The target is a bacterial 6-O-methylguanine DNA methyltransferase.

Target sequence: MKNFRSLPNDQPKNTQDFYARVYDLVRLIPPGKVCTYGIIAEFLGAKSSSRMVGWALNCVIDRIDIPCHRVVNRNGDLTGKLHFAYPEQMKELLMSEHIQFIGESVDLQKHLWNPQEQDLIT

Starting minibinder sequence: MKTLKEMYNELFELKLEGPDSKEYREKMDALVEVYKKEMKEAGLVDIDDDDEEAVDDLFNSFFALVQYLLRQEKKEYEAKKKGKPPNQ

The predicted pose of the binder on its target:
Amino acid sequence: MKNFRSLPNDQPKNTQDFYARVYDLVRLIPPGKVCTYGIIAEFLGAKSSSRMVGWALNCVIDRIDIPCHRVVNRNGDLTGKLHFAYPEQMKELLMSEHIQFIGESVDLQKHLWNPQEQDLIT
Amino acid sequence: MKTLKEMYNELFELKLEGPDSKEYREKMDALVEVYKKEMKEAGLVDIDDDDEEAVDDLFNSFFALVQYLLRQEKKEYEAKKKGKPPNQ
């Protein structure tokens, strides 16, 4: 595994540092998996809120190298879908990665990726 | 009174200052409260203010909605511009 450049659990120094840490973590979400705004916020620091993660991802709507479609809310809902070129695109991207849905929500029991349960730091 | 769109644009201009900025935090909190109030008044949400994750979830969906609305407004402007010079 490539050393992930210190995915720190401490507080970010400023907004740009926080954004970079969010983006780095989201890039690690494997295809066919999702993570939640809350889990990302908790992993990056107990004081960060999920709304700040949402804000960070909103700032990179046009970045193709950041898989924003793999970030969902605590219920698996696609609350960020309106960021995409068309609202259905988010679900289409997830389904192309074989993610299963319970109604309109991602089946989190099958697809949730929790970075705290991964060996990301050597 | 400022519209949600105007409030969002002011916050977006501060995006690089982030959560450690008092101005950023104050504008973000104000935006969240206005959006929450308007959605409750329109009957579009029914959330418990003590459920912090539900409030955060509403806020994250709000960001997506505003970006969508800005893209629709830009499309409408560009459609009008095809029929008129930019300086009209």
């Amino acid at each position: 595994m490539k050393n992930f450049r210190s995915l720190p659990n401490d507080q970010p120094k400023n907004t740009q540092d926080f954004y970079a840490r969010v983006y780095d973590l989201v890039r690690l979400i494997p295809p066919g998996k999702v993570c939640t705004y809350g889990i990302i916020a908790e992993f990056l620091g107990a004081k960060s809120s999920s709304r700040m993660v949402g804000w960070a991802l909103n700032c990179v709507i046009d970045r193709i190298d950041i898989p924003c479609h793999r970030v969902v809310n605590r219920n698996g809902d696609l609350t960020g879908k309106l960021h995409f070129a068309y609202p259905e695109q988010m679900k289409e991207l997830l389904m192309s990665e074989h993610i299963q849905f319970i109604g309109e929500s991602v089946d989190l029991q099958k697809h949730l990726w929790n970075p705290q349960e991964q060996d990301l730091i050597t | 009174m400022k519209t949600l769109k105007e409030m969002y644009n002011e916050l977006f201009e501060l995006k690089l200052e982030g959560p450690d900025s008092k101005e950023y935090r104050e504008k973000m909190d104000a935006l969240v409260e206005v959006y929450k109030k308007e959605m409750k008044e329109a009957g579009l949400v029914d959330i418990d203010d003590d459920d912090e994750e539900a409030v955060d979830d509403l806020f994250n969906s709000f960001f997506a909605l505003v970006q969508y609305l800005l893209r629709q407004e830009k499309k409408e402007y560009e459609a009008k511009k095809k029929g008129k010079p930019p300086n009209q």

All structures and binding changes described here are computed predictions for each mutant, not measurements.

## Mutant 1: N60→D

N60→D, in the binder's third helix, is predicted to weaken binding relative to the starting design. The asparagine lies close to target Y37, S50, R51, G54, W55 and T79 but only grazes them. The mutant cannot be placed reliably on the target, so it is only an inference that a negative charge is costly in this enclosed spot.

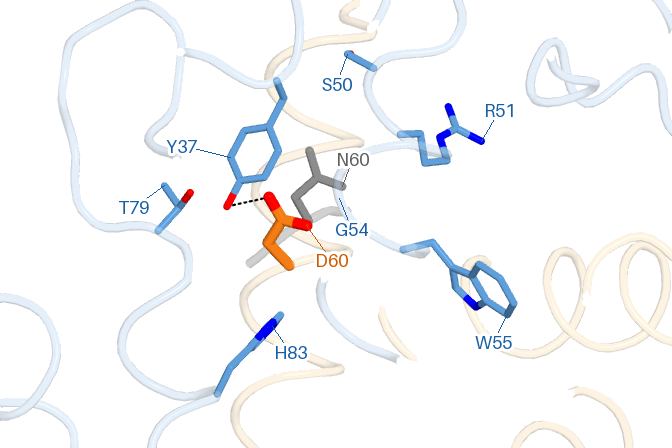
N60→D, with the old side chain in gray, the new one in orange, and target residues including Y37, S50, R51 and W55 in blue. These views use one predicted model apiece and draw its polar contacts as dashes; the text goes by what most predictions agree on, which may be fewer bonds.

## Mutant 2: S61→L

One residue along, S61→L is predicted to diminish binding. The serine just brushes T79 in a target loop, and the leucine's contacts are uncertain. A branched, wholly nonpolar side chain may be a poor neighbor for this partly polar loop.

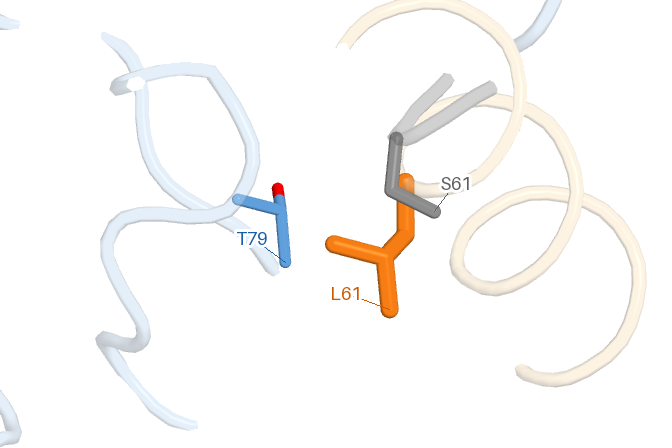
S61→L beside target T79.

## Mutant 3: D51→Q

The loop mutation D51→Q is predicted to be damaging. Binder D51 forms a salt bridge with target R74, which neutral glutamine cannot reproduce. Losing that attraction is a plausible cause, though the mutant has no dependable bound structure to confirm it.

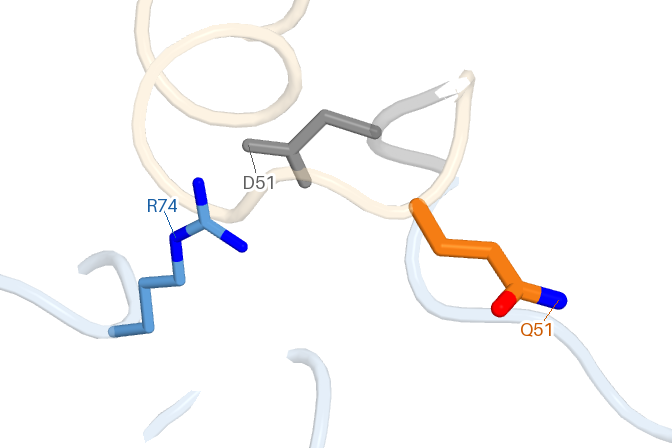
D51→Q near target R74, with the mutant laid onto the earlier design's pose.

## Mutant 4: Y24→L/D56→L/A64→V

Together, Y24→L/D56→L/A64→V are predicted to weaken binding. In the starting design, Y24 of helix 2 rests against target M52 and W55 and hydrogen-bonds to W55. In helix 3, D56 hydrogen-bonds to target S50 and pairs with R51, while A64 nestles against target G80, L82 and H83.

The leucines cannot make those polar bonds, and valine may crowd the alanine's niche. With three mutations and no clear placement of the mutant, none can be singled out.

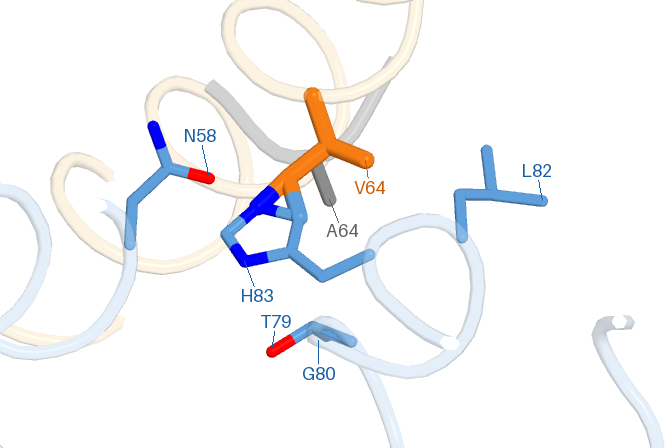
A64→V among target N58, T79, G80, L82 and H83.

## Mutant 5: Q67→T

Q67→T, in helix 3, is predicted to leave binding about the same, so the starting design remains the best design so far. The glutamine lies against target H83. Whether the shorter threonine reaches it is unknown, because the mutant's position on the target is uncertain.

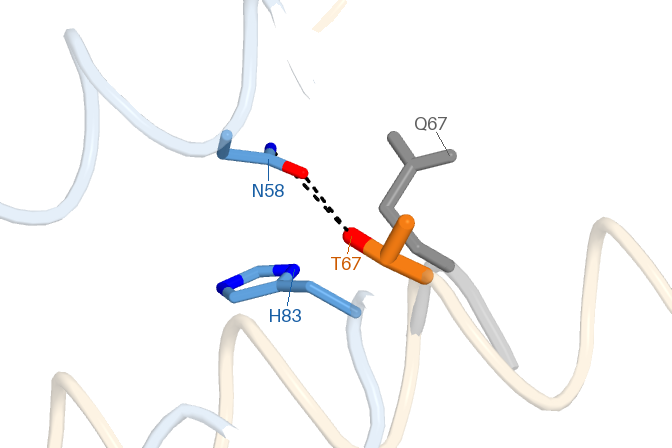
Q67→T near target N58 and H83.

## Mutant 6: N60→L/S61→E/K82→T

The helix 3 combination N60→L/S61→E/K82→T is predicted to strengthen binding greatly, and it becomes the best design so far. Where N60 and S61 made only glancing contacts, L60 settles against target Y37 and S50, and E61 against target T79. Binder position 82 has no consistent contact before or after.

The binder also shifts. Its R25 and F59 reach target W55, and its F63 reaches target H83. Meanwhile, F12 and K15 of helix 1 leave W55, and K15 loses its backbone hydrogen bond to target Y19. A nonpolar leucine against an aromatic ring is an appealing explanation, but no mutant isolates its contribution.

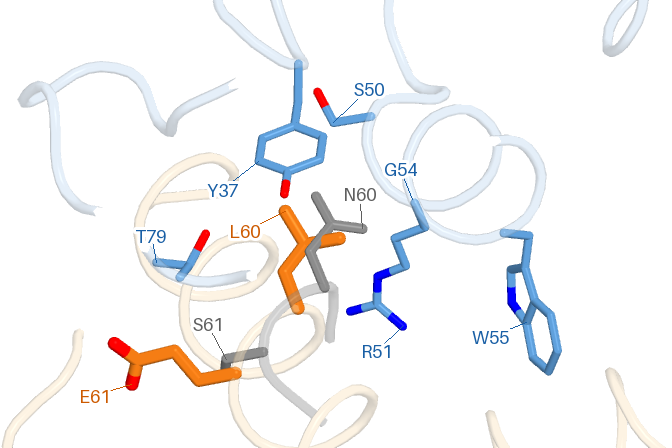
N60→L/S61→E with target residues including Y37, S50 and T79.

## Mutant 7: R25→L/E52→N

Adding R25→L/E52→N to mutant 6 is predicted to diminish binding. In helix 2, leucine keeps the arginine's contact with target W55, but binder Y24 and M28 lose theirs. In helix 3, N52 gives up the glutamate's faint contact with target S48. Binder L60 and Y68 gain packing against target S50 and L82, respectively, which perhaps fails to offset the thinner cover over W55.

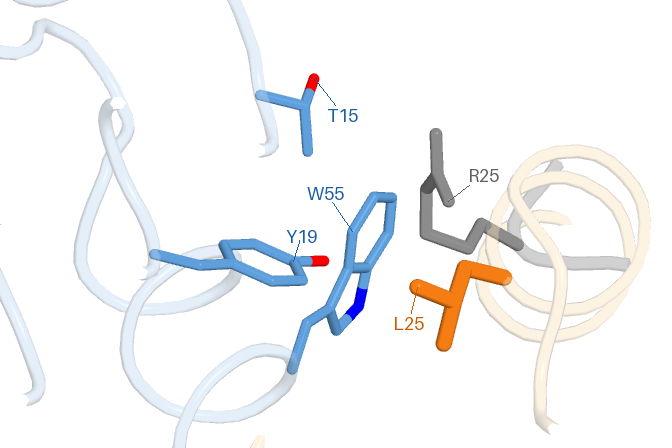
R25→L near target T15, Y19 and W55.

## Mutant 8: E52→M/E53→I

E52→M/E53→I, early in helix 3, is predicted to be very damaging. Binder E52 only skims target S48, whereas E53 lies along target R74 and forms a salt bridge with it. No reliable complex emerges for the mutant. Removing the partner of R74 is the likelier cause, although both acids are lost at once.

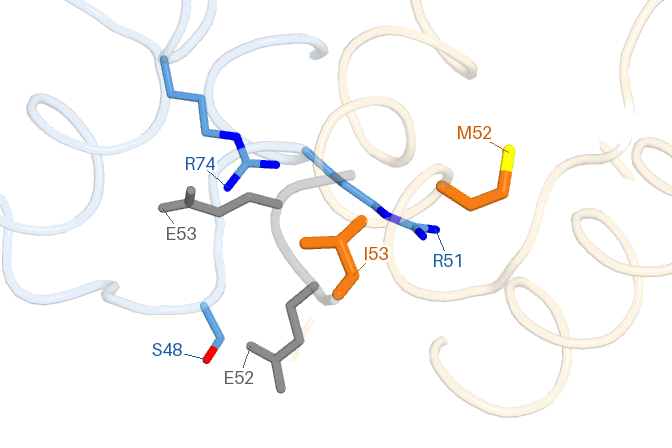
E52→M/E53→I near target S48, R51 and R74, with the mutant laid onto the earlier design's pose.

## Mutant 9: R25→V

On its own, R25→V is predicted to weaken binding sharply. The arginine lies against target W55, while valine makes no lasting contact with the target. Valine is probably too short to reach the ring, and its branching near the backbone is less suited to a helix. New contacts from binder Y68 to target L82, and from binder R71 to target H83 and F84, do not make up the difference.

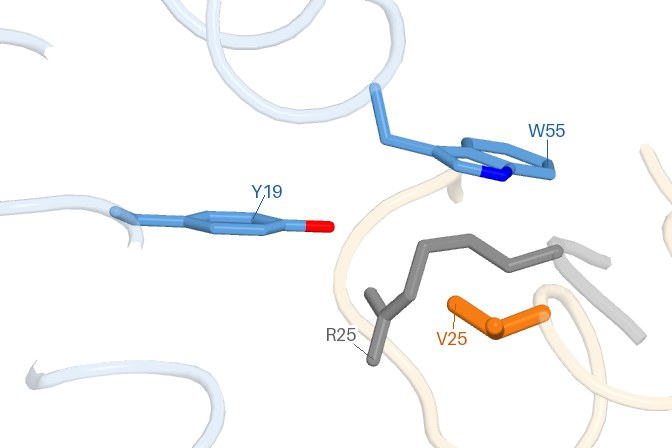
R25→V near target Y19 and W55, with the old binder laid onto the new pose.

## Mutant 10: R25→W

At the same position, R25→W is predicted to diminish binding greatly. The tryptophan retains contact with target W55 and adds M52, so the contacts do not explain the loss. Arginine may offer a combination of reach, flexibility and charge that leucine, valine and tryptophan all lack.

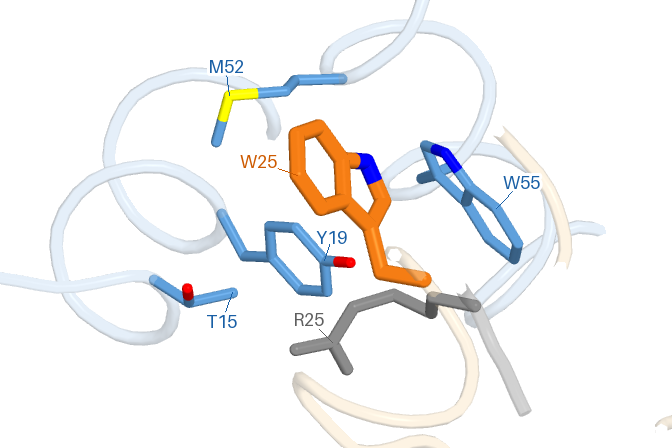
R25→W with target T15, Y19, M52 and W55.

## Mutant 11: D56→L/F59→L/Q67→V

D56→L/F59→L/Q67→V, all in helix 3, is predicted to be damaging. L56 touches target Y37 and S50 but forfeits the aspartate's salt bridge to R51. L59 keeps the phenylalanine's contact with target R51 but not with W55. V67 only grazes target N58, where glutamine had formed a hydrogen bond while also touching H83.

The binder moves, bringing its Y8 and L11 onto target W55, while its R25 leaves that ring and its E53 loses the salt bridge to target R74. The added nonpolar packing seems a poor exchange for the lost polar bonds.

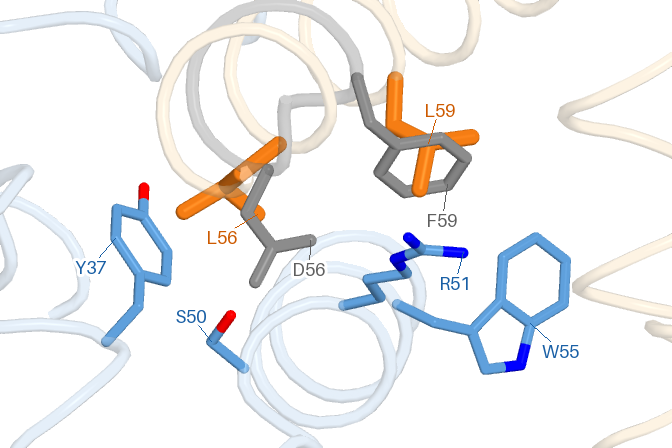
D56→L/F59→L with target Y37, S50, R51 and W55.

## Mutant 12: D56→Q/F63→Y

The pair D56→Q/F63→Y is predicted to weaken binding severely. Glutamine removes the charge that binder D56 offers target R51, and tyrosine adds a hydroxyl to a ring already fitted against target W55, N58 and H83. Either could be responsible, and the mutant's modelled complex is too uncertain to tell.

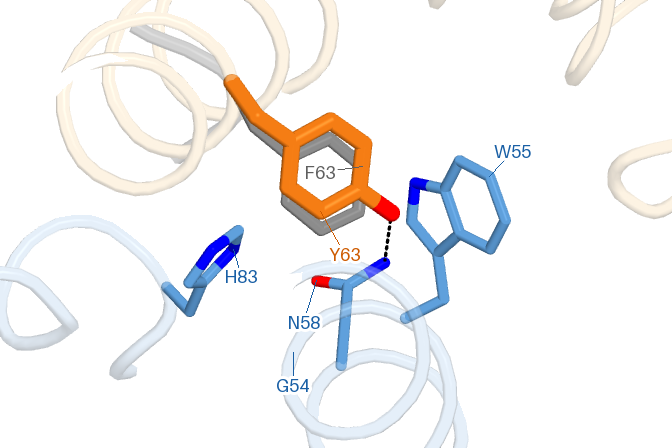
F63→Y among target G54, W55, N58 and H83.

## Mutant 13: K15→Y/P19→K

K15→Y/P19→K is predicted to boost binding over mutant 6, and both mutations are carried forward. Binder position 15 is in helix 1 and position 19 in the following loop, and neither holds a contact with the target before or after. Farther away, binder Y68 gains packing against target L82, and binder R71 a hydrogen bond to the backbone of target F84. The benefit may be indirect, since contacts at the mutated sites do not account for it.

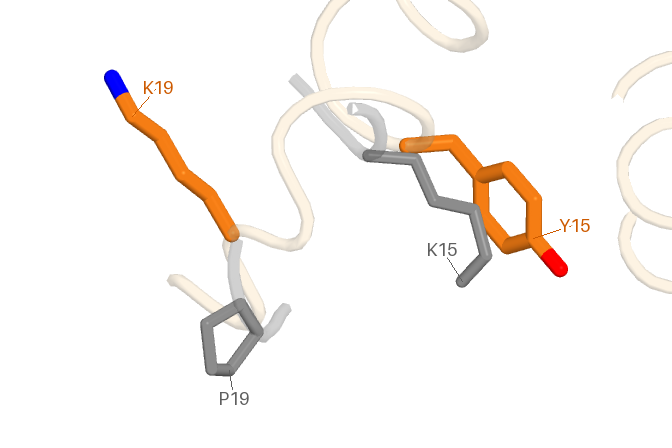
K15→Y/P19→K, with no target residue close enough to be drawn.

## Mutant 14: F59→E/F63→P

Compared with mutant 13, F59→E/F63→P is predicted to be highly damaging. Binder F59 leans on target R51, and F63 on target W55, N58 and H83. Both rings are removed, and proline is likely to disrupt helix 3 as well. Glutamate could in principle pair with R51, but there is no trustworthy placement of the mutant to show this.

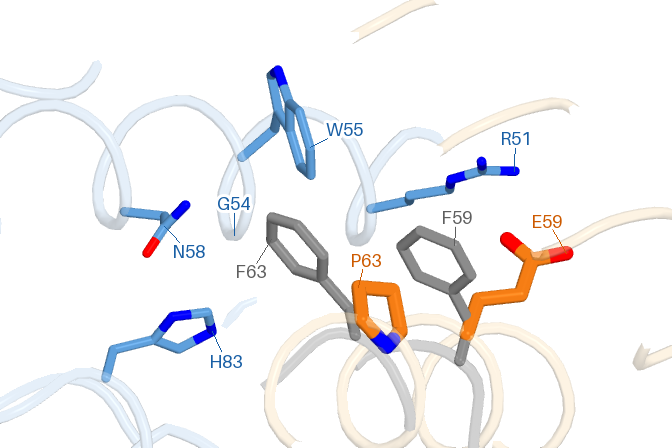
F59→E/F63→P with target R51, G54, W55, N58 and H83.

## Mutant 15: V55→Q

V55→Q, in helix 3, is predicted to be tolerated with no real gain, and it is not kept. The valine scarcely reaches target R51, and glutamine finds no regular partner, as suits a position at the rim of the interface. A salt bridge appears between binder E33 and target R51 without changing the outcome.

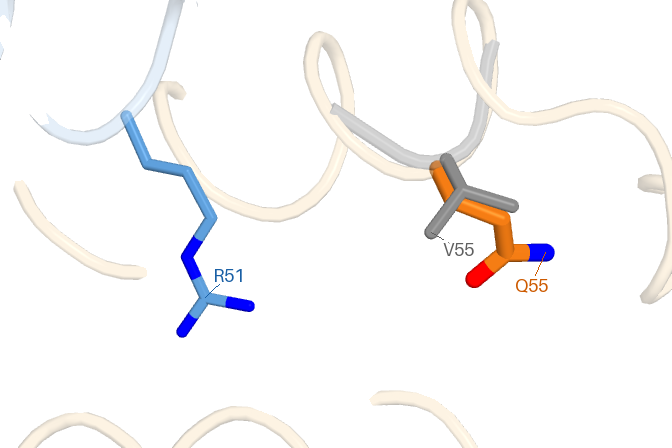
V55→Q near target R51.

## Mutant 16: D56→E

Predicted binding is essentially unchanged by D56→E, so mutant 13 remains the best design so far. Glutamate preserves the salt bridge to target R51, trading contact with S50 for packing against R51 and a hydrogen bond to its backbone. Binder D29 also pairs with R51, and binder R71 bonds to the backbone of target H83. Negative charge may matter more than length at position 56, although neutral replacements appear only alongside other mutations.

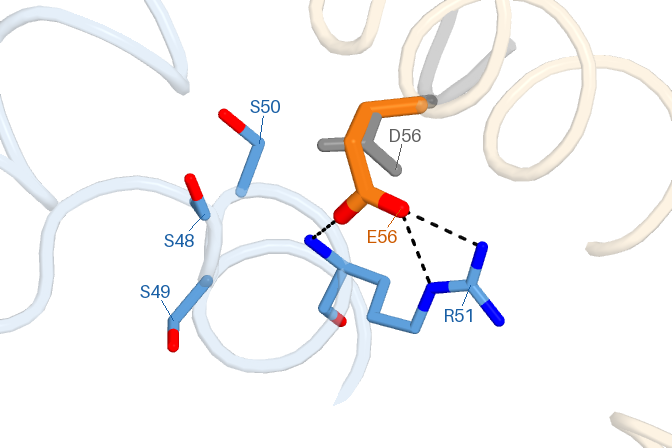
D56→E beside target S48, S49, S50 and R51.

## Mutant 17: R25→F/F63→M

R25→F/F63→M is predicted to diminish binding. Both new side chains still touch target W55, but methionine loses the contacts that binder F63 makes with target N58 and H83. Binder D57 also loses a salt bridge to target R74, while D29 and E33 gain bridges to target R51. Fewer contacts at position 63 and the loss of arginine at 25 may both contribute.

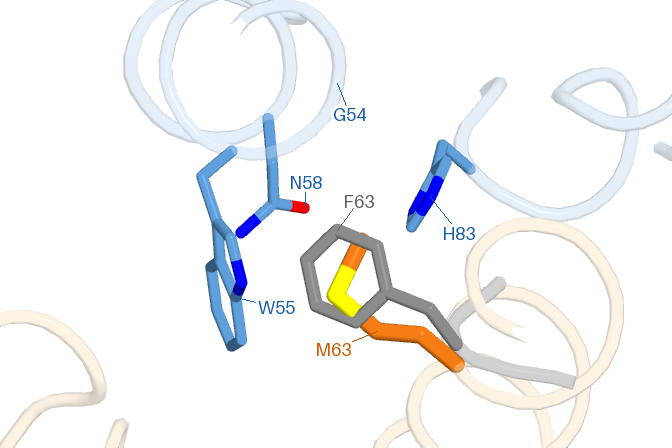
F63→M among target G54, W55, N58 and H83.

## Mutant 18: Y24→Q

In helix 2, Y24→Q is predicted to be advantageous, making this the best design so far. Glutamine lies against target W55, as the tyrosine did. The difference appears in the nearby binder loop, where D20 now hydrogen-bonds to target Y19 and rests against both Y19 and W55. The slimmer side chain may give that loop room to approach.

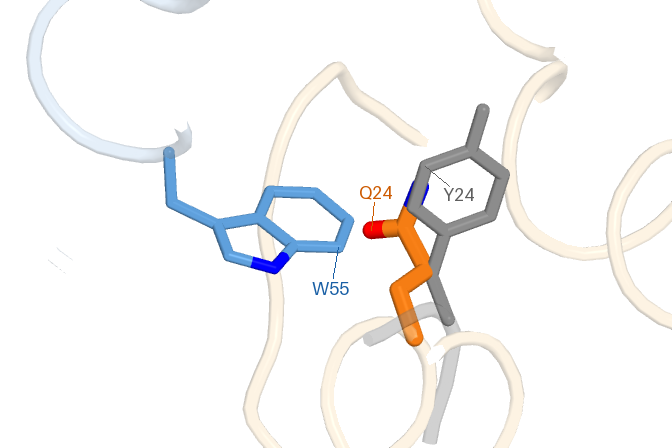
Y24→Q beside target W55.

## Mutant 19: R25→I/F63→H/R71→S

R25→I/F63→H/R71→S is predicted to weaken binding greatly relative to mutant 18. There, binder R25 covers target M52 and W55, F63 sits against target G54, W55, N58 and H83, and R71 hydrogen-bonds to the backbone of target L82 and F84. Isoleucine and serine have less reach than arginine, and histidine is more polar than phenylalanine. All three sites could suffer, but the mutant's contacts cannot be established.

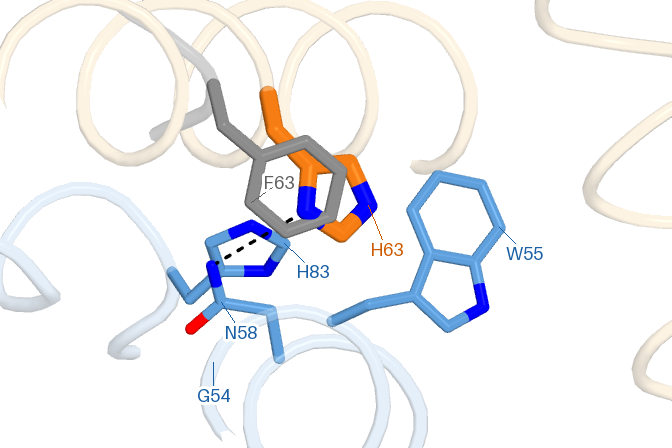
F63→H among target G54, W55, N58 and H83.

## The resulting design

The best design overall is mutant 18, which carries K15→Y/P19→K/Y24→Q/N60→L/S61→E/K82→T. It is predicted to bind far more strongly than the starting design, and its interface is modelled with confidence.

Final sequence: MKTLKEMYNELFELYLEGKDSKEQREKMDALVEVYKKEMKEAGLVDIDDDDEEAVDDLFLEFFALVQYLLRQEKKEYEAKKTGKPPNQ

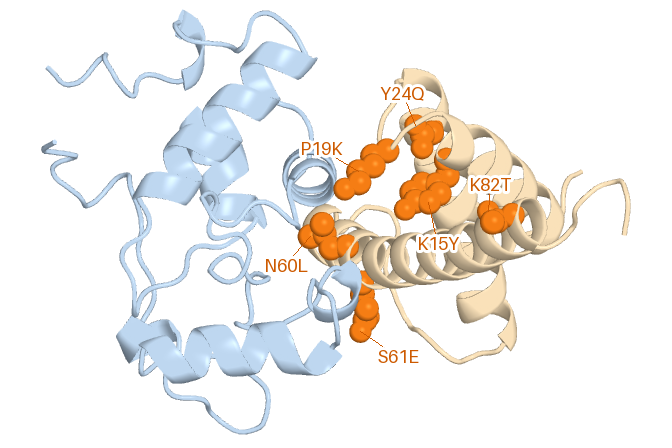
The whole final complex, with the target in pale blue, the binder in pale orange, and side chains that differ from the start as orange spheres.

## What the target wants from a binder

The predictions favor a binder that surrounds target W55, here with D20, Q24, R25, M28 and F63. Arginine is preferred at position 25, glutamine over tyrosine at 24, and phenylalanine at 63, where the ring also reaches target N58 and H83. Along helix 3, the favored design sets nonpolar L60 against target Y37, E61 against target T79, small A64 against target H83 and L65 against target L82.

Around this core, the predictions favor acids facing the target's arginines: binder D29 and an aspartate or glutamate at 56 for R51, and binder E53 and D57 for R74. Binder F59 adds packing against R51. Long polar side chains supply the hydrogen bonds, from binder Q67 to target N58 and from binder R71 to the backbone of target L82 and F84.

The changes to avoid, on these predictions, are hydrophobic replacements for binder R25, aspartate at 60 and leucine at 61. Neutralizing the acids that face target R51 and R74, or replacing binder F63, is also disfavored, though that evidence comes mostly from mutants with several changes.